Client: What is the target?

Consultant: A LamG domain-containing protein, possibly just one domain of it.

Client: These are the starting sequences, numbered sequentially rather than by an antibody scheme.

Target: MEFWVKKDKIQWNDGLIEVLVNLTSKNKNGSIFIVKDSDNKLKFFHVLLGKGRTNVELDVSDLSSSETHHIAATWSVSKKETALYIDGGKKIAKSKIKY

Nanobody binder: QVQLVESGGGLVQAGGSLRLSCAASGFTISNHPIYWYRQAPGKEREWVAAINKGGDRARYADSVKGRFTISRDNAKNTVYLQMNSLKPEDTAVYYCNVLFITEDDPLEDYWGQGTQVTVSA

Predicted structure:
Amino acid sequence: MEFWVKKDKIQWNDGLIEVLVNLTSKNKNGSIFIVKDSDNKLKFFHVLLGKGRTNVELDVSDLSSSETHHIAATWSVSKKETALYIDGGKKIAKSKIKY
Amino acid sequence: QVQLVESGGGLVQAGGSLRLSCAASGFTISNHPIYWYRQAPGKEREWVAAINKGGDRARYADSVKGRFTISRDNAKNTVYLQMNSLKPEDTAVYYCNVLFITEDDPLEDYWGQGTQVTVSA
């Protein structure tokens, strides 16, 4: 999935929580979140009820709030990998699927 | 059990001041940002102010900037909202809120019961 965070919509270094994506399946089997957490990290995680969660994170405290930023998050069962990308890959984090 | 209890609301004339308190129990606020919201009759709940866990960064809705001040006292496990230069449009029930990101349920929020603020013309 990918989306843009427009300039002046978010403060990347304020220590406050901002939920960017919150998707819960209709049967509540799983949820997907992209969140700027209080530690000033952007976190992408998937919660599978009864199985656990997989997450990846990037420090975003240095992003300018006066600029528009591109966020992409990927999930690959075949690669057993989750990934988070900022601004076309200027910041990248990857994590193995843990369940 | 996580609880938030608001207090300090009341009736005040326009131009007056009130200080709201949000007392937390069942968790330690020092690790969490805390939020104030308000809801006027017939309107949706709206964000008012927020303070980071360290207390050094605060944010305000445009409608209250310069009039309201959020602060925290981690030793008392309490957050405050100082409301000055009150206007009739500030009349609402005021709520404090915390949002938890946990391993099992990454988006759990908790709300207090609210405290009524009424500002007469």
């Amino acid at each position: 999935m990918e989306f843009w965070v427009k300039k002046d919509k978010i403060q990347w270094n304020d220590g406050l929580i901002e939920v960017l994506v919150n998707l819960t399946s209709k049967n509540k089997n799983g949820s997907i979140f992209i969140v700027k957490d209080s530690d000033n990290k952007l976190k992408f995680f998937h919660v599978l009820l009864g199985k656990g969660r997989t997450n990846v994170e990037l420090d975003v405290s240095d992003l300018s709030s006066s600029e528009t930023h591109h966020i992409a998050a990927t999930w690959s069962v075949s690669k057993k990998e989750t990934a988070l990308y900022i601004d076309g890959g200027k910041k990248i984090a990857k994590s193995k699927i843990k369940y | 059990q996580v609880q938030l209890v608001e207090s300090g609301g009341g009736l005040v004339q326009a131009g007056g001041s009130l200080r709201l308190s949000c007392a937390a129990s069942g968790f330690t606020i020092s690790n969490h940002p805390i939020y104030w919201y308000r809801q006027a009759p017939g309107k949706e709940r709206e964000w008012v102010a927020a303070i980071n866990k360290g207390g050094d960064r605060a944010r305000y809705a445009d409608s209250v900037k310069g009039r309201f001040t959020i602060s925290r006292d981690n030793a008392k496990n309490t957050v405050y909202l100082q409301m000055n230069s009150l206007k009739p449009e500030d009349t609402a029930v005021y709520y404090c809120n915390v949002l938890f990101i946990t391993e099992d349920d990454p988006l759990e929020d908790y709300w207090g019961q609210g405290t009524q603020v009424t500002v007469s013309a």

Where is the site?

Consultant: It spans a target loop including Asp14, Leu16 and Ile17, and strands bearing Val19, Phe33, Val35, Asp37, Phe45 and Arg53. The binder's CDR1 and CDR2 meet the loop, while CDR3 reaches across the strands. All structures and binding effects here are computed, with none measured.

Client: The first round mutates the binder's arginine 57 to valine and proline 106 to leucine. What happens?

Consultant: Predicted affinity increases, making this the reference, our best design so far. Oddly, both positions lose contact: CDR2's Val57 gives up a hydrogen bond to target Asn13, and CDR3's Leu106 only grazes target Ser31 and Phe33. A new salt bridge from binder Asp105 to target Arg53 may compensate.

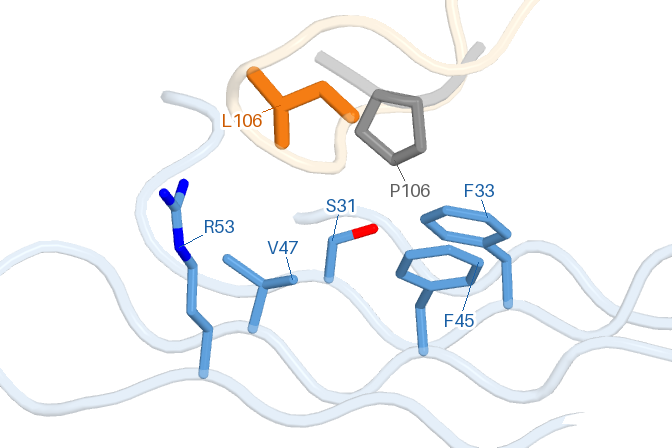
Proline 106 to leucine near target Ser31, Phe33 and Phe45, with the old side chain gray, the new orange and target residues blue. Dashes in these pictures mark polar contacts in a single prediction; the discussion ignores those that don't recur across predictions.

Client: What about aspartate 56 to threonine, aspartate 104 to glutamate and aspartate 105 to valine?

Consultant: The modelled interaction gets weaker. Uncharged Val105 cannot keep that salt bridge, and position 104 loses its backbone hydrogen bond to target Arg53. Position 56 has no steady contact, so the looser hold on the arginine is the likelier cause.

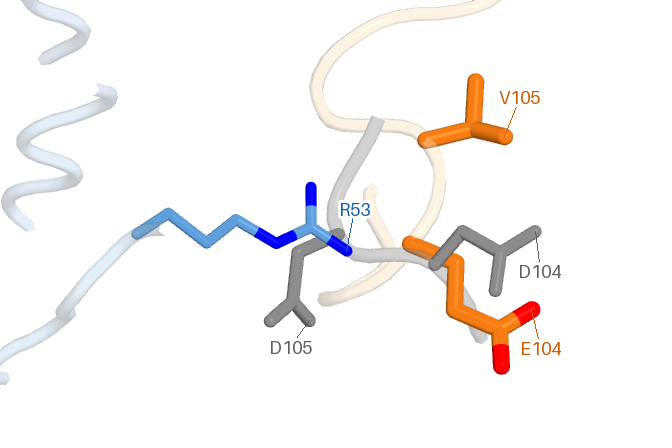
Aspartate 104 to glutamate and aspartate 105 to valine by target Arg53, with the old binder overlaid on the new pose.

Client: Glutamate 103 to proline, leucine 107 to glycine and glutamate 108 to aspartate?

Consultant: The predicted effect is strongly negative. Pro103 gains contact with target Arg53, but Gly107 has no side chain to cover target Val19 and Phe33, and the shorter Asp108 loses a salt bridge to target Lys28. Those losses probably outweigh the gain.

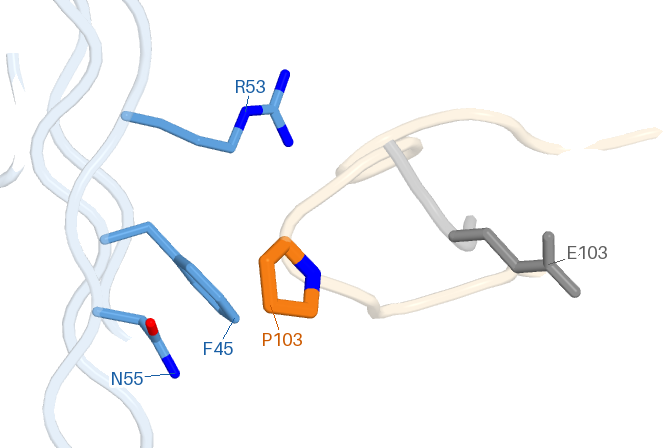
Glutamate 103 to proline near target Phe45, Arg53 and Asn55, with the old binder overlaid on the new pose.

Client: How do tyrosine 35 to phenylalanine, arginine 59 to tyrosine and aspartate 104 to threonine fare?

Consultant: Predicted affinity decreases sharply, and the binder cannot be placed reliably. In the reference, CDR1's Tyr35 hydrogen-bonds to the backbone of target Ile17, and CDR2's Arg59 pairs with target Asp14. The replacements lack the necessary hydroxyl and charge, a plausible but uncertain explanation.

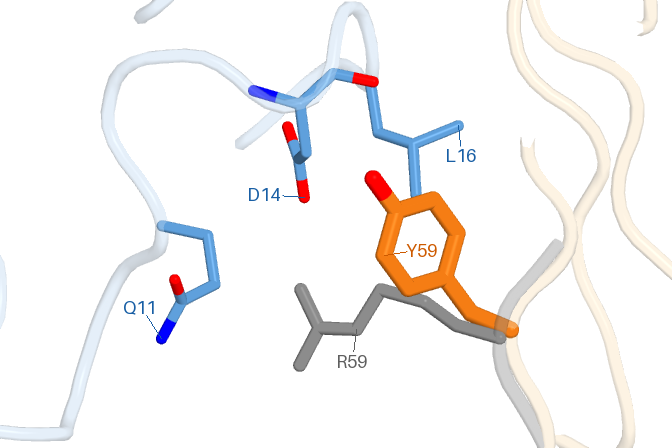
Arginine 59 to tyrosine near target Gln11, Asp14 and Leu16, with the variant overlaid on the earlier pose.

Client: And leucine 99 to lysine with glutamate 103 to isoleucine?

Consultant: The predicted effect is about neutral, so the reference stays. Lys99 keeps leucine's contact with target Ile17 and reaches Val19, presumably using its long hydrocarbon stem. Ile103 adds a backbone hydrogen bond to target Arg53, without evident benefit.

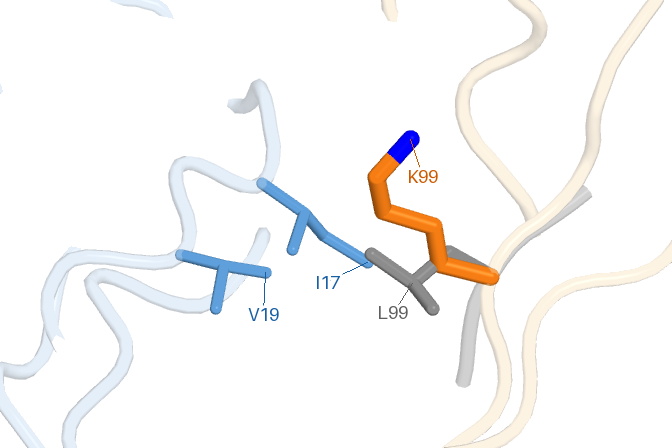
Leucine 99 to lysine beside target Ile17 and Val19.

Client: Tyrosine 35 to valine, aspartate 105 to tryptophan and leucine 107 to histidine?

Consultant: The modelled interaction gets much weaker, with no trustworthy binding arrangement. The mutations remove the hydroxyl that bonds to target Ile17, the charge facing target Arg53, and the leucine covering target Val19 and Phe33. Any of these could matter.

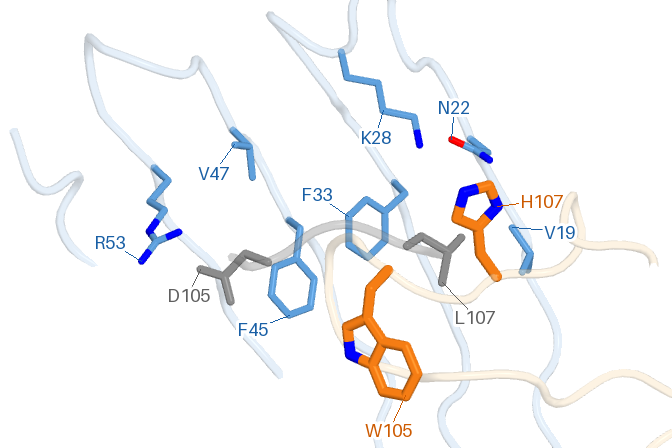
Aspartate 105 to tryptophan and leucine 107 to histidine near target Val19, Phe33 and Arg53, with the variant overlaid on the earlier pose.

Client: What does threonine 102 to serine do alongside glutamate 103 to isoleucine?

Consultant: Predicted affinity is essentially unchanged, and neither is kept. Position 102 makes no steady contact either way, while Ile103, like the glutamate, only brushes target Arg53.

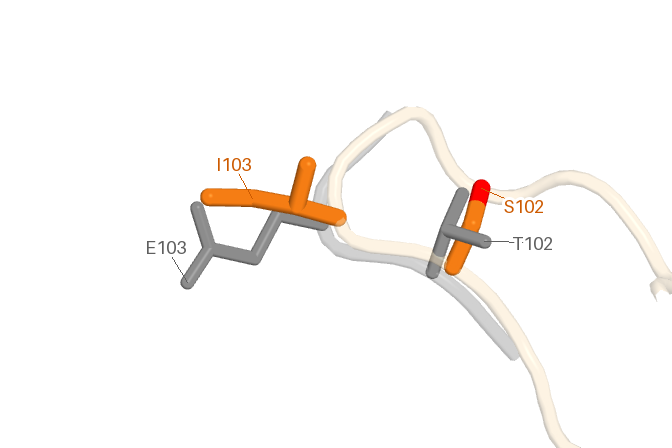
Threonine 102 to serine and glutamate 103 to isoleucine, with no target residue near enough to draw.

Client: Isoleucine 51 to tyrosine, asparagine 52 to leucine and leucine 99 to aspartate?

Consultant: The predicted effect is severely negative, and the binder's placement becomes uncertain. The original residues lie by target Leu16, Gly15 and Ile17, respectively. Added CDR2 bulk may crowd that loop, or a short, charged aspartate may suit Ile17 poorly.

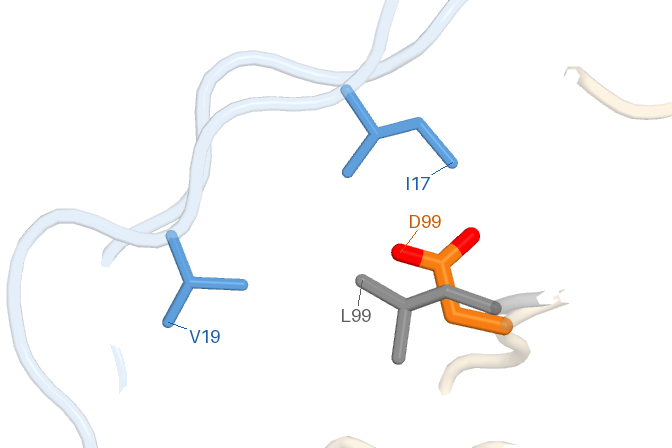
Leucine 99 to aspartate near target Ile17 and Val19, with the variant overlaid on the earlier pose.

Client: How about leucine 106 to tyrosine and leucine 107 to phenylalanine?

Consultant: Predicted affinity decreases greatly. Phe107 still covers target Val19 and Phe33, but Tyr106 finds no steady partner. Binder Ile101 also leaves target Phe33, and binder Asp104 loses its bond to target Arg53, suggesting that the rings disturb how CDR3 sits.

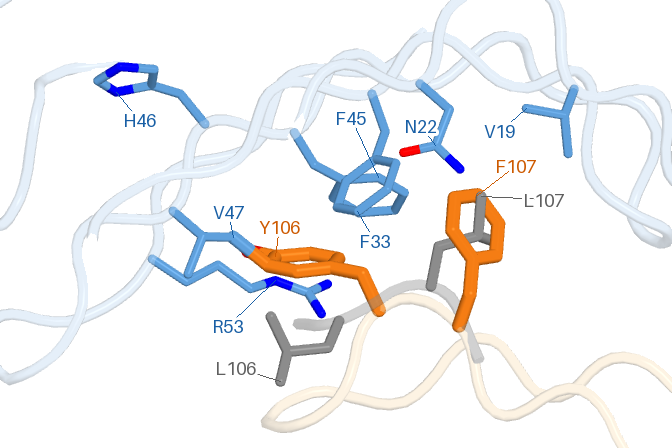
Leucine 106 to tyrosine and leucine 107 to phenylalanine near target Val19, Phe33 and Phe45.

Client: Leucine 99 to lysine, isoleucine 101 to valine and threonine 102 to serine?

Consultant: The modelled interaction gets stronger, and this becomes the reference. Ile101 touched target Phe33 and Phe45; the smaller Val101 nestles among target Ile17, Val35, Asp37 and Phe45. The other mutations appeared in neutral rounds, which points toward valine without isolating it. The gain comes despite binder Asp105 losing its salt bridge.

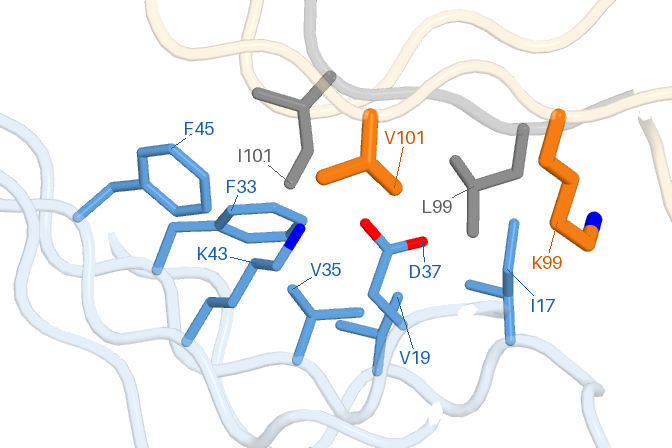
Isoleucine 101 to valine and leucine 99 to lysine among target Ile17, Val35, Asp37 and Phe45.

Client: Then lysine 99 to leucine, valine 101 to histidine and glutamate 103 to glutamine?

Consultant: Predicted affinity decreases steeply. His101 hydrogen-bonds to target Asp37 but abandons Ile17 and Val35, and Gln103 loses its hold on target Phe45 and Arg53. Leu99 still meets target Ile17. The new polar bond apparently cannot replace the lost packing.

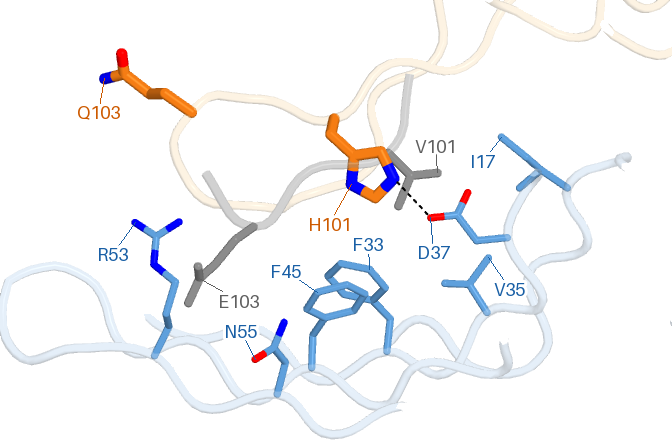
Valine 101 to histidine and glutamate 103 to glutamine near target Asp37, Phe45 and Arg53.

Client: What follows from lysine 99 to glutamate, aspartate 104 to glutamate and aspartate 109 to glutamate?

Consultant: The predicted effect is negative. Glu99 only skims target Ile17, and binder Val101 slips away from target Ile17, Val35 and Asp37. Positions 104 and 109 behave as before, so I suspect the acid at 99.

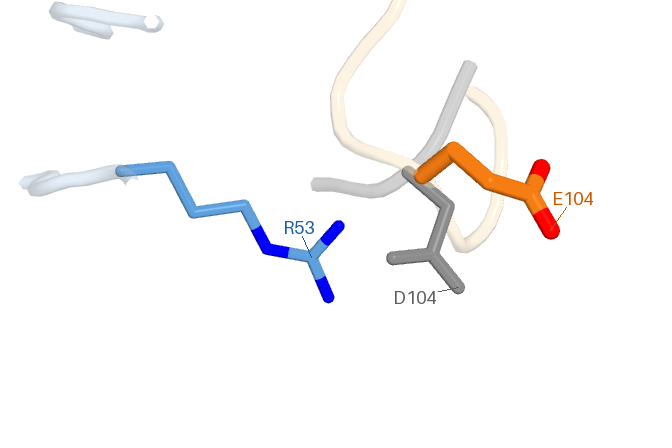
Aspartate 104 to glutamate beside target Arg53.

Client: Serine 102 to aspartate, leucine 106 to proline and glutamate 108 to alanine?

Consultant: The modelled interaction gets weaker, although the mutated positions' contacts hardly change. Elsewhere, binder Leu107 leaves target Phe33 and binder Glu103 loses packing against target Arg53. A shifted CDR3 may be responsible, but the cause is unclear.

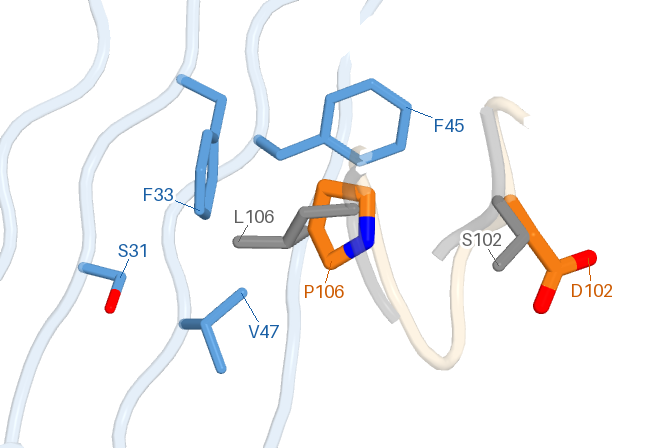
Leucine 106 to proline and serine 102 to aspartate near target Phe33 and Phe45.

Client: Glutamate 103 to isoleucine, aspartate 104 to glutamate and aspartate 109 to glutamate?

Consultant: Predicted affinity increases, giving a new reference. Ile103 keeps glutamate's contacts with target Phe45 and Arg53 and extends to Thr54 and Asn55. Glu104 retains the backbone bond to target Arg53, and Glu109 has no steady partner. Isoleucine appeared in neutral rounds earlier, so any benefit may depend on neighbors such as binder Val101.

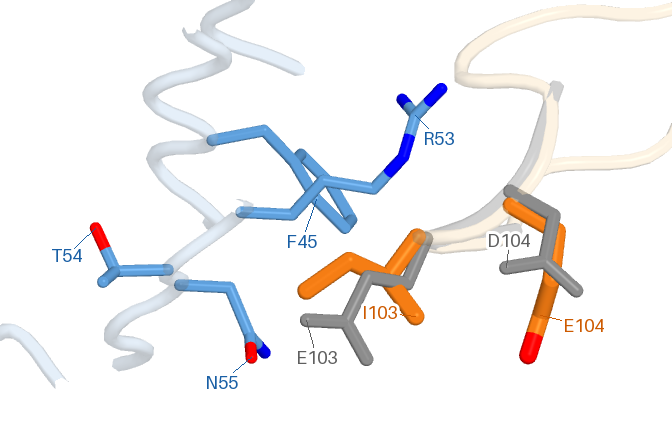
Glutamate 103 to isoleucine and aspartate 104 to glutamate by target Phe45, Arg53, Thr54 and Asn55.

Client: What about tyrosine 35 to tryptophan, alanine 50 to aspartate and isoleucine 103 to threonine?

Consultant: The predicted effect is negative. Trp35 touches target Ile17 but loses the hydrogen bond, and CDR2's Asp50 puts charge against the nonpolar target Leu16. Thr103 bonds to target Asn55 but packs less widely. Each could contribute.

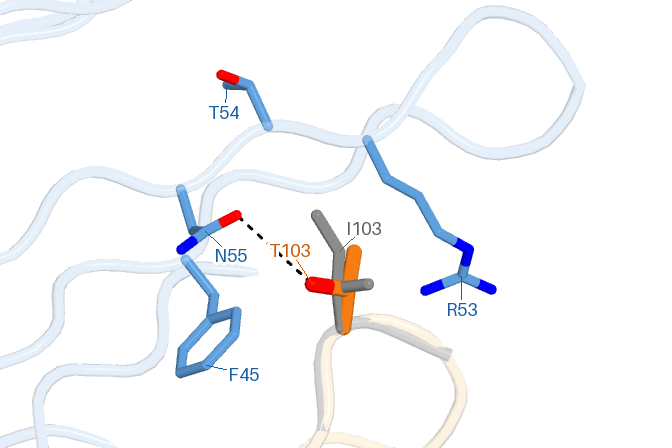
Isoleucine 103 to threonine near target Phe45, Arg53, Thr54 and Asn55.

Client: Isoleucine 29 to phenylalanine and aspartate 56 to serine?

Consultant: The modelled interaction stays about the same, as does the reference. These CDR1 and CDR2 positions have no steady target contact before or after.

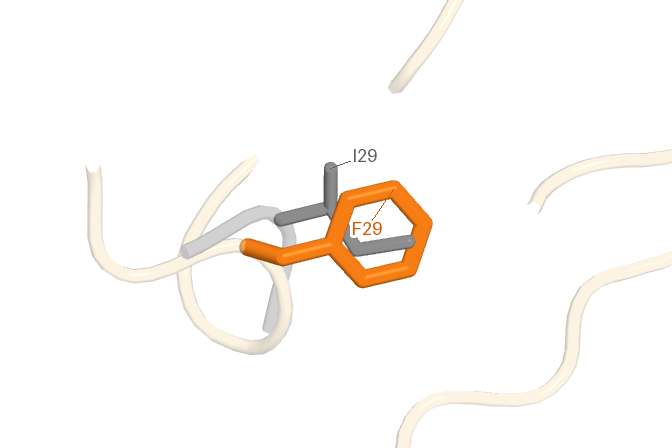
Isoleucine 29 to phenylalanine, with no target residue within drawing range.

Client: Lysine 99 to arginine, valine 101 to threonine and leucine 107 to proline?

Consultant: Predicted affinity decreases substantially. Thr101, valine-sized but polar, bonds to target Asp37 while leaving Val35 and Phe45. Arg99 still meets target Ile17, and Pro107 target Phe33, but binder Ile103 and Glu104 lose contacts with target Arg53. Polarity at 101 or proline's rigidity may unsettle CDR3.

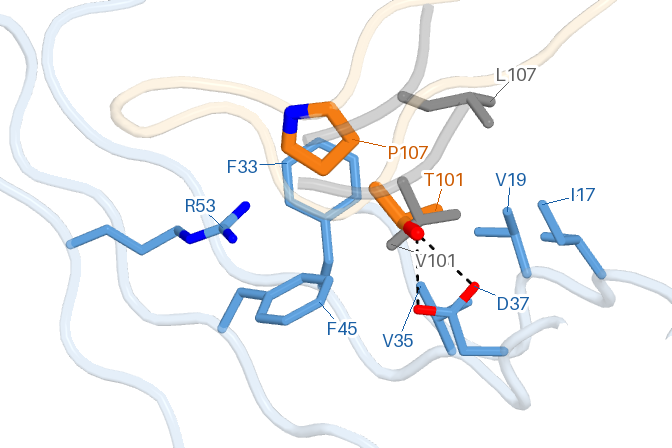
Valine 101 to threonine and leucine 107 to proline near target Phe33, Val35, Asp37 and Phe45.

Client: Which design is best overall?

Consultant: The reference from round fourteen, with a confidently modelled interface and predicted affinity far above the start. It carries the mutations to Val57, Lys99, Val101, Ser102, Ile103, Glu104, Leu106 and Glu109.

Its sequence is: QVQLVESGGGLVQAGGSLRLSCAASGFTISNHPIYWYRQAPGKEREWVAAINKGGDVARYADSVKGRFTISRDNAKNTVYLQMNSLKPEDTAVYYCNVKFVSIEDLLEEYWGQGTQVTVSA

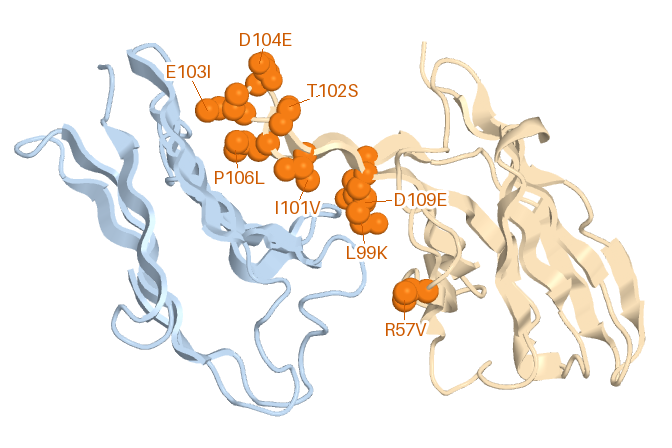
The final complex, with the target pale blue, the binder pale orange and side chains differing from the start as orange spheres.

Client: So what does this target want?

Consultant: The predictions favor an aliphatic CDR3 surface: compact Val101 among target Ile17, Val35 and Phe45, Ile103 along target Arg53 to Asn55, and Leu106 and Leu107 over target Phe33. Backbone hydrogen bonds from 103 and 104 hold target Arg53. At the target's loop, they favor Tyr35's hydroxyl for the Ile17 backbone, small Ala50 against Leu16, positive Arg59 for Asp14, and leucine or lysine at 99 against Ile17.

Since mutations came in groups, individual blame is inferred. Still, the predictions argue against replacing Tyr35 or Leu107, acids at 50 or 99, polar residues at 101, and paired aromatic rings at 106 and 107.